Biochemist: The target is UPF0102 protein HPTL_0758 from Hydrogenophilus: MPLSDSRTSATRLSSDSRTTGAHFENRAAQWCYDRGWTVIARNVRCRRGEIDIIALDGATLVFIEVRHRRSARYGSAVESVTPTKQQRLTAAIRYWLNGREGRQHAHRAMRCDLLAFTGTLETPEWIPNAFAPSPW

The starting minibinder is: MEERLIKEMEEGDEETKRLYMEKLARSLGAPEGYKPRRVKIEKLGDEYRVAIKLTDPSGRPLAMFPFVSPEELRRILEEVR

Predicted starting complex, target first:
């Protein structure tokens, strides 16, 4: 573990409007790791959309949407997962499951979770089972 | 032929659909204690994708999307009747 260093005020950081998806996706991946989940893919792209993080929580496949908003004043990050975004994510999941890497996991029970970051807070709100990926 | 069995499942009453769903979920690897709530079968080339909506023991929603050959799908569906 990096001791003399990593806990430096560098982490206060993100107060500098580090609103890029990459920062919070890295934080989300670390959050998954800290829970003992296995991150098996990140930033998976296909024609119909993209998947931020794919992880294993034991035998369960978890597709993780990472969201960030600048403040609670603009509504909840939870509320920003619209039906259209759910449909795009589901399409990307089904496409990934049909490909070489994803097919080996298609037999698993799977869910979609939301990790929502607000402002400069580095700890997300975790919404497990925000929806199930489904063709209907 | 599995297409006829699929149609029989889709056109069946609620109890018939439940029996098919339970058999598909068990045969295709749904974890113990998970309950199937809906099934959709899609043909994808020479095989099928069987989408199964599940709830875990605490009632939370999940899904499965196993790929199944026509022969295996027929075997599963025939065991229900």
């Amino acid at each position: 573990m990096p001791l003399s260093d990593s806990r430096t005020s560098a982490t206060r950081l993100s107060s500098d409007s580090r609103t890029t998806g990459a920062h919070f996706e890295n934080r989300a991946a670390q959050w998954c790791y800290d829970r003992g989940w296995t991150v098996i893919a990140r930033n998976v792209r296909c024609r119909r959309g993209e998947i931020d993080i794919i992880a294993l929580d034991g035998a369960t496949l978890v597709f993780i949407e990472v969201r960030h908003r600048r403040s609670a004043r603009y509504g909840s990050a939870v509320e920003s997962v619209t039906p259209t975004k759910q449909q795009r994510l589901t399409a990307a999941i089904r496409y990934w499951l049909n490909g070489r890497e994803g097919r080996q996991h298609a037999h698993r029970a799977m869910r979609c979770d939301l990790l929502a970051f607000t402002g400069t807070l580095e700890t997300p709100e975790w919404i497990p089972n925000a929806f199930a990926p489904s063709p209907w | 032929m599995e297409e006829r069995l699929i149609k029989e499942m889709e056109e069946g009453d609620e109890e018939t659909k439940r029996l098919y769903m339970e058999k598909l979920a068990r045969s295709l690897g749904a974890p113990e204690g998970y309950k199937p709530r809906r099934v959709k079968i899609e043909k994808l080339g020479d095989e099928y994708r069987v989408a199964i909506k599940l709830t875990d023991p605490s009632g939370r929603p999940l899904a499965m999307f196993p790929f199944v050959s026509p022969e295996e799908l027929r075997r599963i569906l025939e065991e229900v009747r």

Structural biologist: All structures and binding effects here are predicted rather than measured, so they may be mistaken.

Biochemist: With that minibinder as the working design, does p.Arg60Glu raise, lower or preserve binding?

Structural biologist: It lowers predicted binding. Arg60, on the binder's third strand, hydrogen-bonds to target Asn129 and rests against it. Glutamate keeps the bond but loses the packing, and contacts with target Ala109, Arg111 and Pro135 disappear elsewhere. Arginine stays.

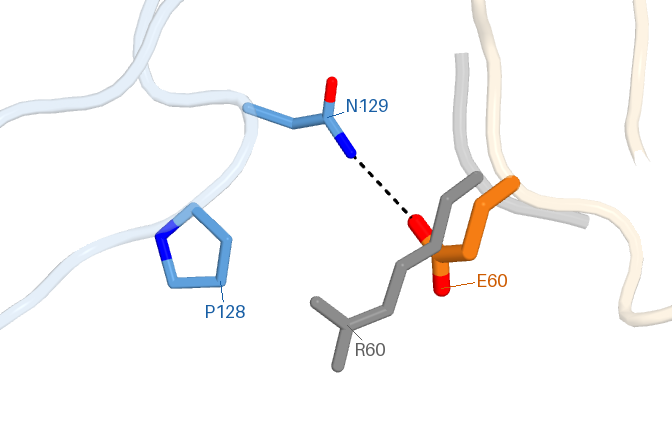
Binder change p.Arg60Glu near target Pro128 and Asn129, with the old side chain gray, the new one orange and target residues blue. Here and below, any dashes link polar atoms that lie close in one sampled model; a bond that most other predictions lack is treated as absent in the text.

Biochemist: Is p.Arg38Ala bad news for binding?

Structural biologist: No, the prediction is neutral. On the binder's first strand, alanine still touches target Trp136 as arginine does, and binder Lys53 gains a hydrogen bond to that tryptophan's backbone. The long, charged side chain seems dispensable, but without a gain the change isn't kept.

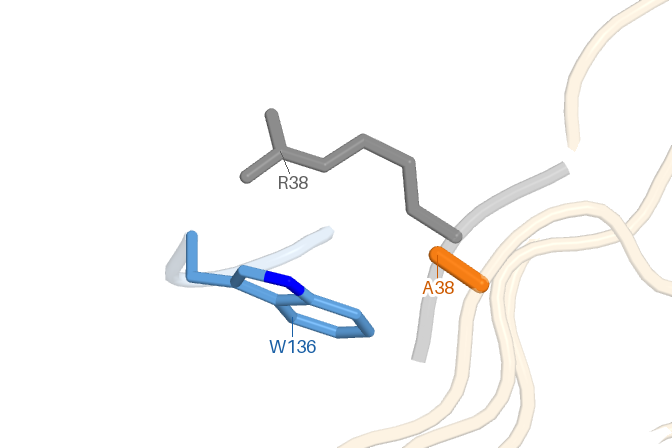
Change p.Arg38Ala beside target Trp136.

Biochemist: Suppose someone swaps in p.Tyr34Asp. Is that an upgrade?

Structural biologist: No, a large predicted downgrade. Tyr34 lies in a binder loop against target Ala109, and the aspartate mutant has no reliable placement on the target. A charge may be unwelcome beside that nonpolar side chain. Tyrosine stays.

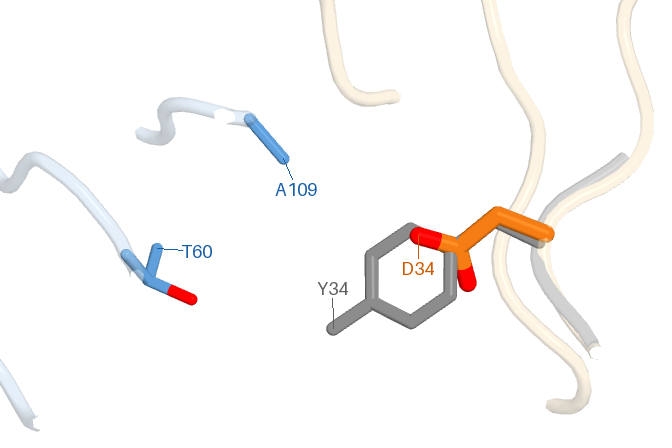
Change p.Tyr34Asp with target Thr60 and Ala109.

Biochemist: What does p.Ala63Ile do to binding?

Structural biologist: It lowers predicted binding sharply. Ala63, on the binder's third strand, makes a backbone-to-backbone hydrogen bond with target Met110 and touches target Pro133. Isoleucine keeps both and adds packing against target Met110 and Pro135, but binder Tyr34 and Phe65 lose target Ala109 and Pro133, respectively. Branching so near the backbone may unsettle the fit, though the contacts don't explain so large a drop. The change is left out.

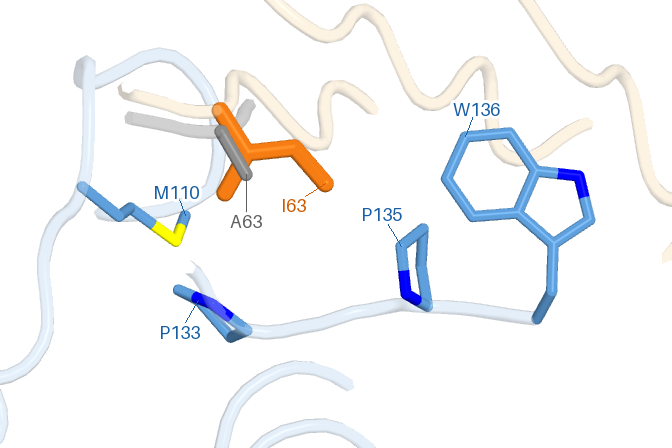
Change p.Ala63Ile among target Met110, Pro133, Pro135 and Trp136.

Biochemist: Does p.Tyr34His hurt?

Structural biologist: No, computed binding is about the same. Histidine gives up tyrosine's steady contact with target Ala109, so losing that contact alone probably doesn't explain the aspartate result. The working design keeps tyrosine.

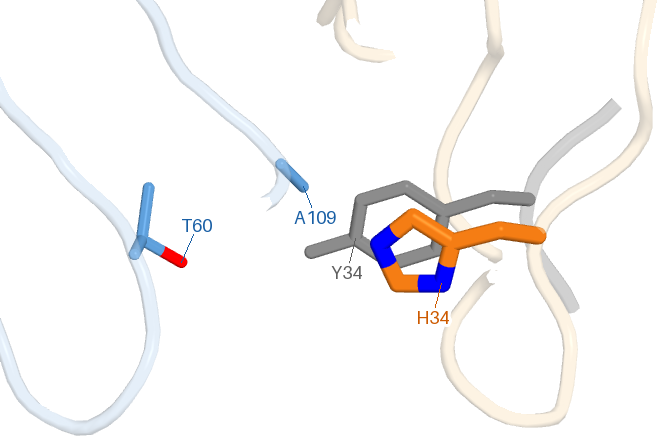
Change p.Tyr34His near target Thr60 and Ala109.

Biochemist: Would p.Phe65Tyr be an upgrade?

Structural biologist: No, it's modelled as a downgrade. Binder Phe65, in the loop after the third strand, sits against target Leu97, Met110, Pro133 and Pro135. Tyrosine trades Pro135 for Trp136 and adds hydrogen bonds to the target backbone at Pro133 and Ser134. Those bonds may not repay the cost of taking a hydroxyl out of water into this greasy patch. It isn't adopted.

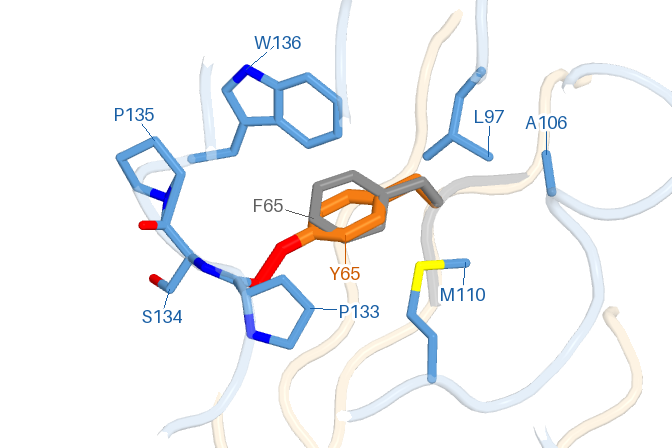
Change p.Phe65Tyr among target Leu97, Met110, Pro133, Ser134, Pro135 and Trp136.

Biochemist: Does p.Glu47Phe raise, lower or preserve binding?

Structural biologist: It greatly lowers expected binding. Glu47, on the binder's second strand, forms a salt bridge with target Arg103. An uncharged ring cannot replace that pairing, which may be why no dependable complex emerges. Glutamate stays.

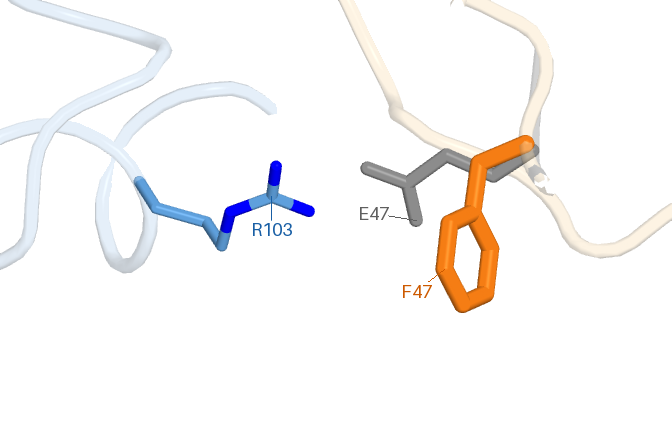
Change p.Glu47Phe, laid onto the working design's pose, beside target Arg103.

Biochemist: Is p.Leu62Asp bad news?

Structural biologist: Yes, predicted binding suffers badly. Leu62, on the binder's third strand, lies across target Ala109, Met110 and Arg111, whereas the mutant's position on the target is uncertain. A carboxylate probably suits this close packing much less than a hydrocarbon does. Leucine stays.

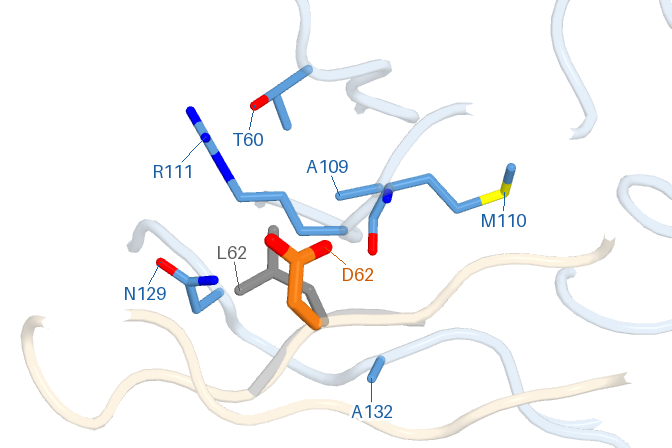
Change p.Leu62Asp facing target Ala109, Met110 and Arg111.

Biochemist: Suppose p.Pro61Arg goes in. Is that an improvement?

Structural biologist: No, a computed step down. Pro61, on the same binder strand, touches target Ala132 and hydrogen-bonds through its backbone to target Asn129. Arginine only grazes that area, and neighboring binder Arg60 and Leu62 lose some packing. Proline's rigidity may help seat this stretch, and it remains.

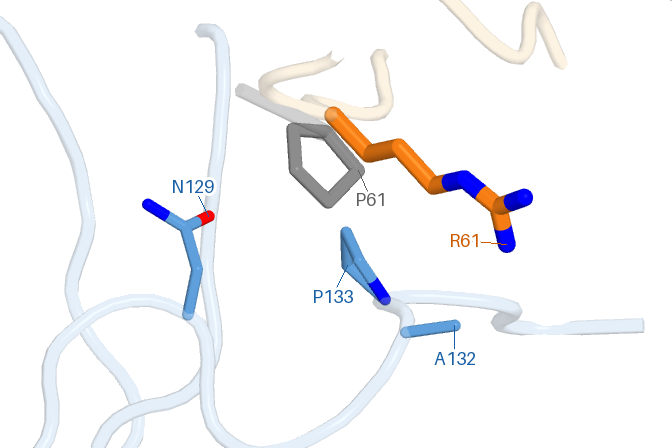
Change p.Pro61Arg near target Asn129, Ala132 and Pro133.

Biochemist: Which way does p.Arg60Gln move binding, if at all?

Structural biologist: Down, in the prediction. Like glutamate, glutamine keeps the hydrogen bond to target Asn129 but loses arginine's packing there. Since it is neutral, negative charge alone can't explain both results. Arginine's reach or positive charge may matter, and it stays.

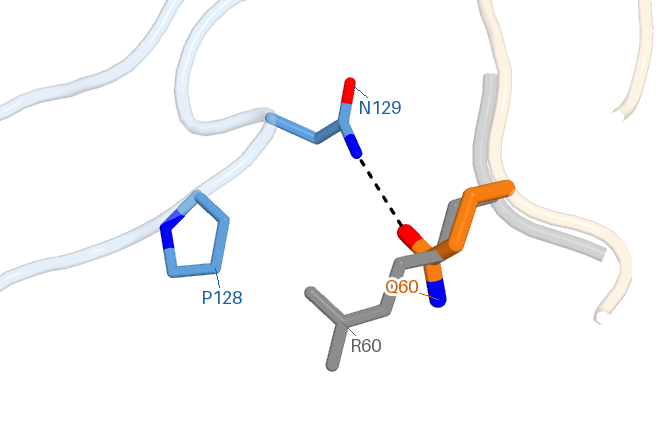
Change p.Arg60Gln beside target Pro128 and Asn129.

Biochemist: Does binding suffer with p.Tyr34Trp?

Structural biologist: Yes, predicted binding falls steeply. In place of tyrosine's contact with target Ala109, there is no trustworthy bound arrangement. With histidine tolerated and aspartate not, this binder loop may prefer a single aromatic ring, tryptophan being too bulky. The change is dropped.

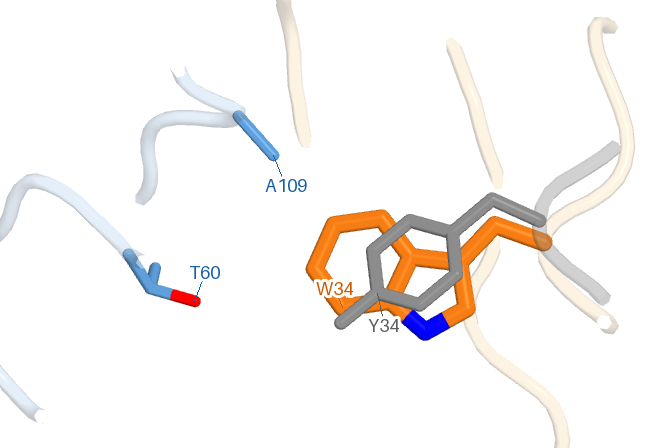
Change p.Tyr34Trp with target Thr60 and Ala109.

Biochemist: Would swapping in p.Glu47Asp be an upgrade?

Structural biologist: No, a severe modelled downgrade, with no convincing placement of the binder. Aspartate keeps the charge but is one carbon shorter, so the salt bridge to target Arg103 may depend on reach as well. Glutamate remains.

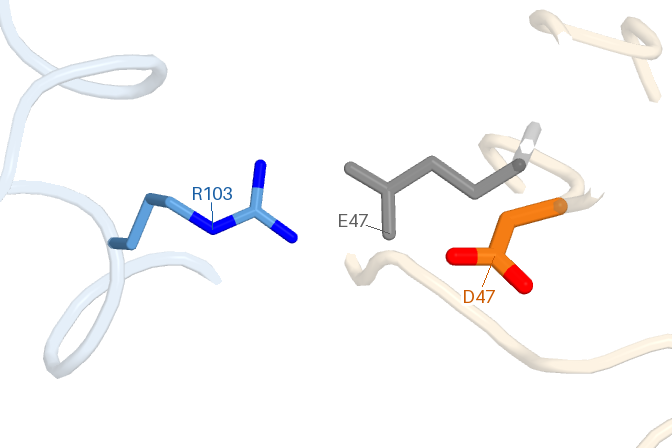
Change p.Glu47Asp beside target Arg103.

Biochemist: Does p.Lys40His raise, lower or preserve binding?

Structural biologist: It roughly preserves predicted binding. Lys40, on the binder's first strand, leans on target Trp136, while histidine makes no lasting target contact. That packing seems to contribute little here. The working design is unchanged.

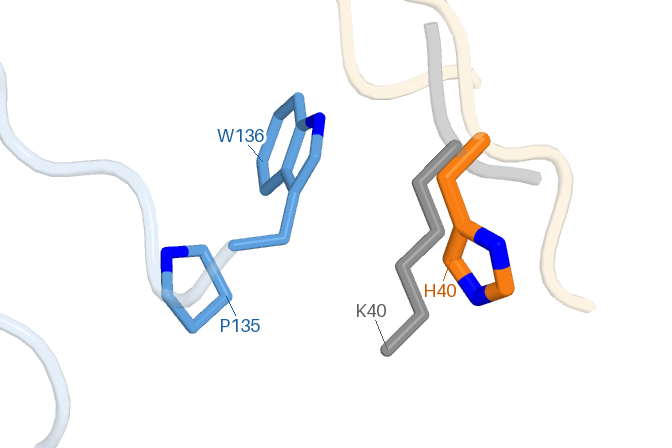
Change p.Lys40His near target Pro135 and Trp136.

Biochemist: Is p.Arg38His bad news?

Structural biologist: Yes, computed binding suffers greatly. Histidine keeps arginine's contact with target Trp136 and adds a hydrogen bond to it. However, binder Pro31 and Tyr34 come off target Ala109, and binder Arg60 stops packing against target Asn129. Since alanine is tolerated, the cause may be a shift induced by the ring rather than the loss of arginine. It isn't kept.

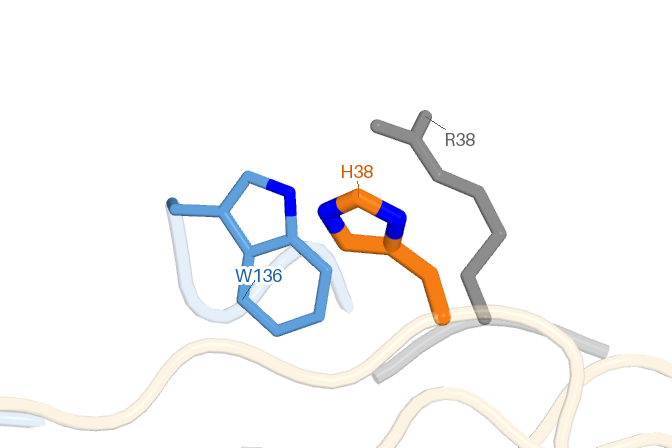
Change p.Arg38His beside target Trp136.

Biochemist: Suppose someone swaps in p.Phe65Met. Is that an upgrade?

Structural biologist: Yes, a predicted upgrade, and it joins the working design. Methionine keeps the packing against target Leu97 and Met110 and the backbone bond to target Ala106, while exchanging target Pro133 and Pro135 for Ser134. A flexible nonpolar chain may fit better than either aromatic ring. Binder Arg60 and Met64 lose some packing, though, so the contacts alone don't explain the gain.

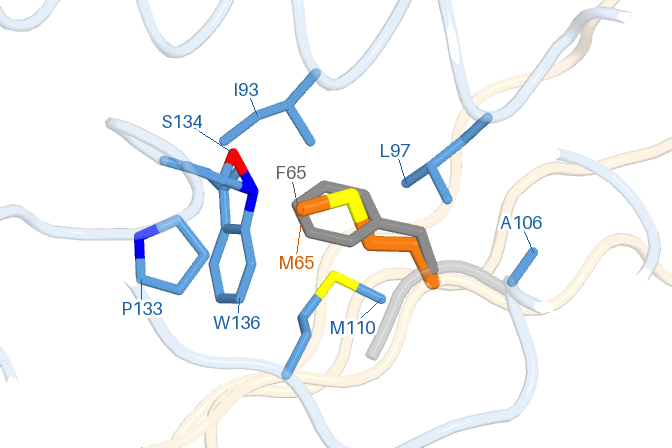
Change p.Phe65Met among target Leu97, Ala106, Met110, Pro133 and Ser134.

Biochemist: On that background, what does p.Ala63Phe do to binding?

Structural biologist: It raises predicted binding and is carried forward. Phenylalanine retains alanine's backbone bond to target Met110 and contact with target Pro133, and also packs against the target's own Phe63, Met110, Arg111, Cys112 and Trp136. Binder Lys40 gains a hydrogen bond to the target backbone at Trp136, while binder Pro61 and Met65 lose their backbone bonds to the target. Covering this largely nonpolar surface plausibly outweighs those losses.

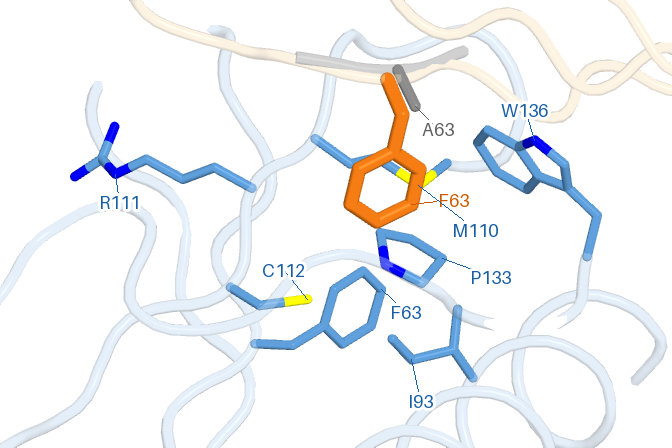
Binder change p.Ala63Phe among target Phe63, Met110, Arg111, Cys112, Pro133 and Trp136.

Biochemist: Which design comes out best overall?

Structural biologist: The p.Ala63Phe/p.Phe65Met mutant, which is predicted to bind far better than the start and has a confidently modelled interface: MEERLIKEMEEGDEETKRLYMEKLARSLGAPEGYKPRRVKIEKLGDEYRVAIKLTDPSGRPLFMMPFVSPEELRRILEEVR

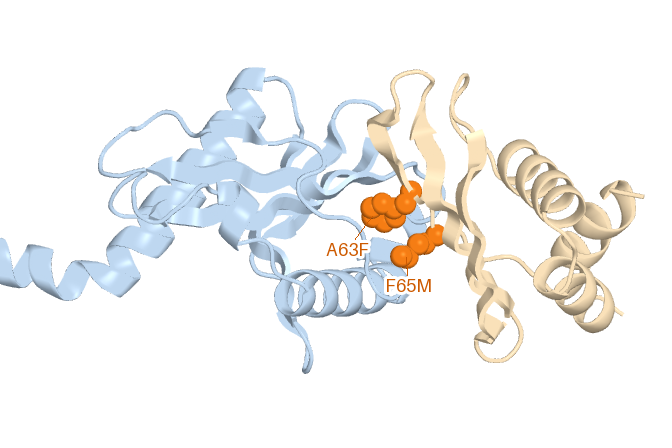
The final complex, with the target pale blue, the binder pale orange and the side chains that differ from the start as orange spheres.

Biochemist: So what does this target want from a binder?

Structural biologist: The predictions favor a binder strand paired with the backbone of target Met110, with nonpolar side chains along and just beyond it: Leu62, Phe63 and Met65. In the final complex, that methionine rests against target Arg94, Leu97, Pro133 and Trp136. Shape seems to matter at binder position 63, although isoleucine appears only alongside Phe65 and phenylalanine only alongside Met65, so the neighbor may matter too.

Around that core, they favor binder Glu47 for reaching target Arg103, binder Arg60 and Pro61 at the start of the contacting strand, and tyrosine or histidine at binder position 34. Binder Glu42 pairs with target Arg94, and binder Phe67 covers target Leu97, Asn98, Arg103 and Ala106, but no mutant tests either.

Near target Trp136, the binder tolerates alanine at 38 or histidine at 40. The predictions argue against histidine at 38, aspartate or tryptophan at 34, a shorter acid or phenylalanine at 47, aspartate at 62 and tyrosine at 65. Extra contacts or hydrogen bonds alone do not promise better predicted binding.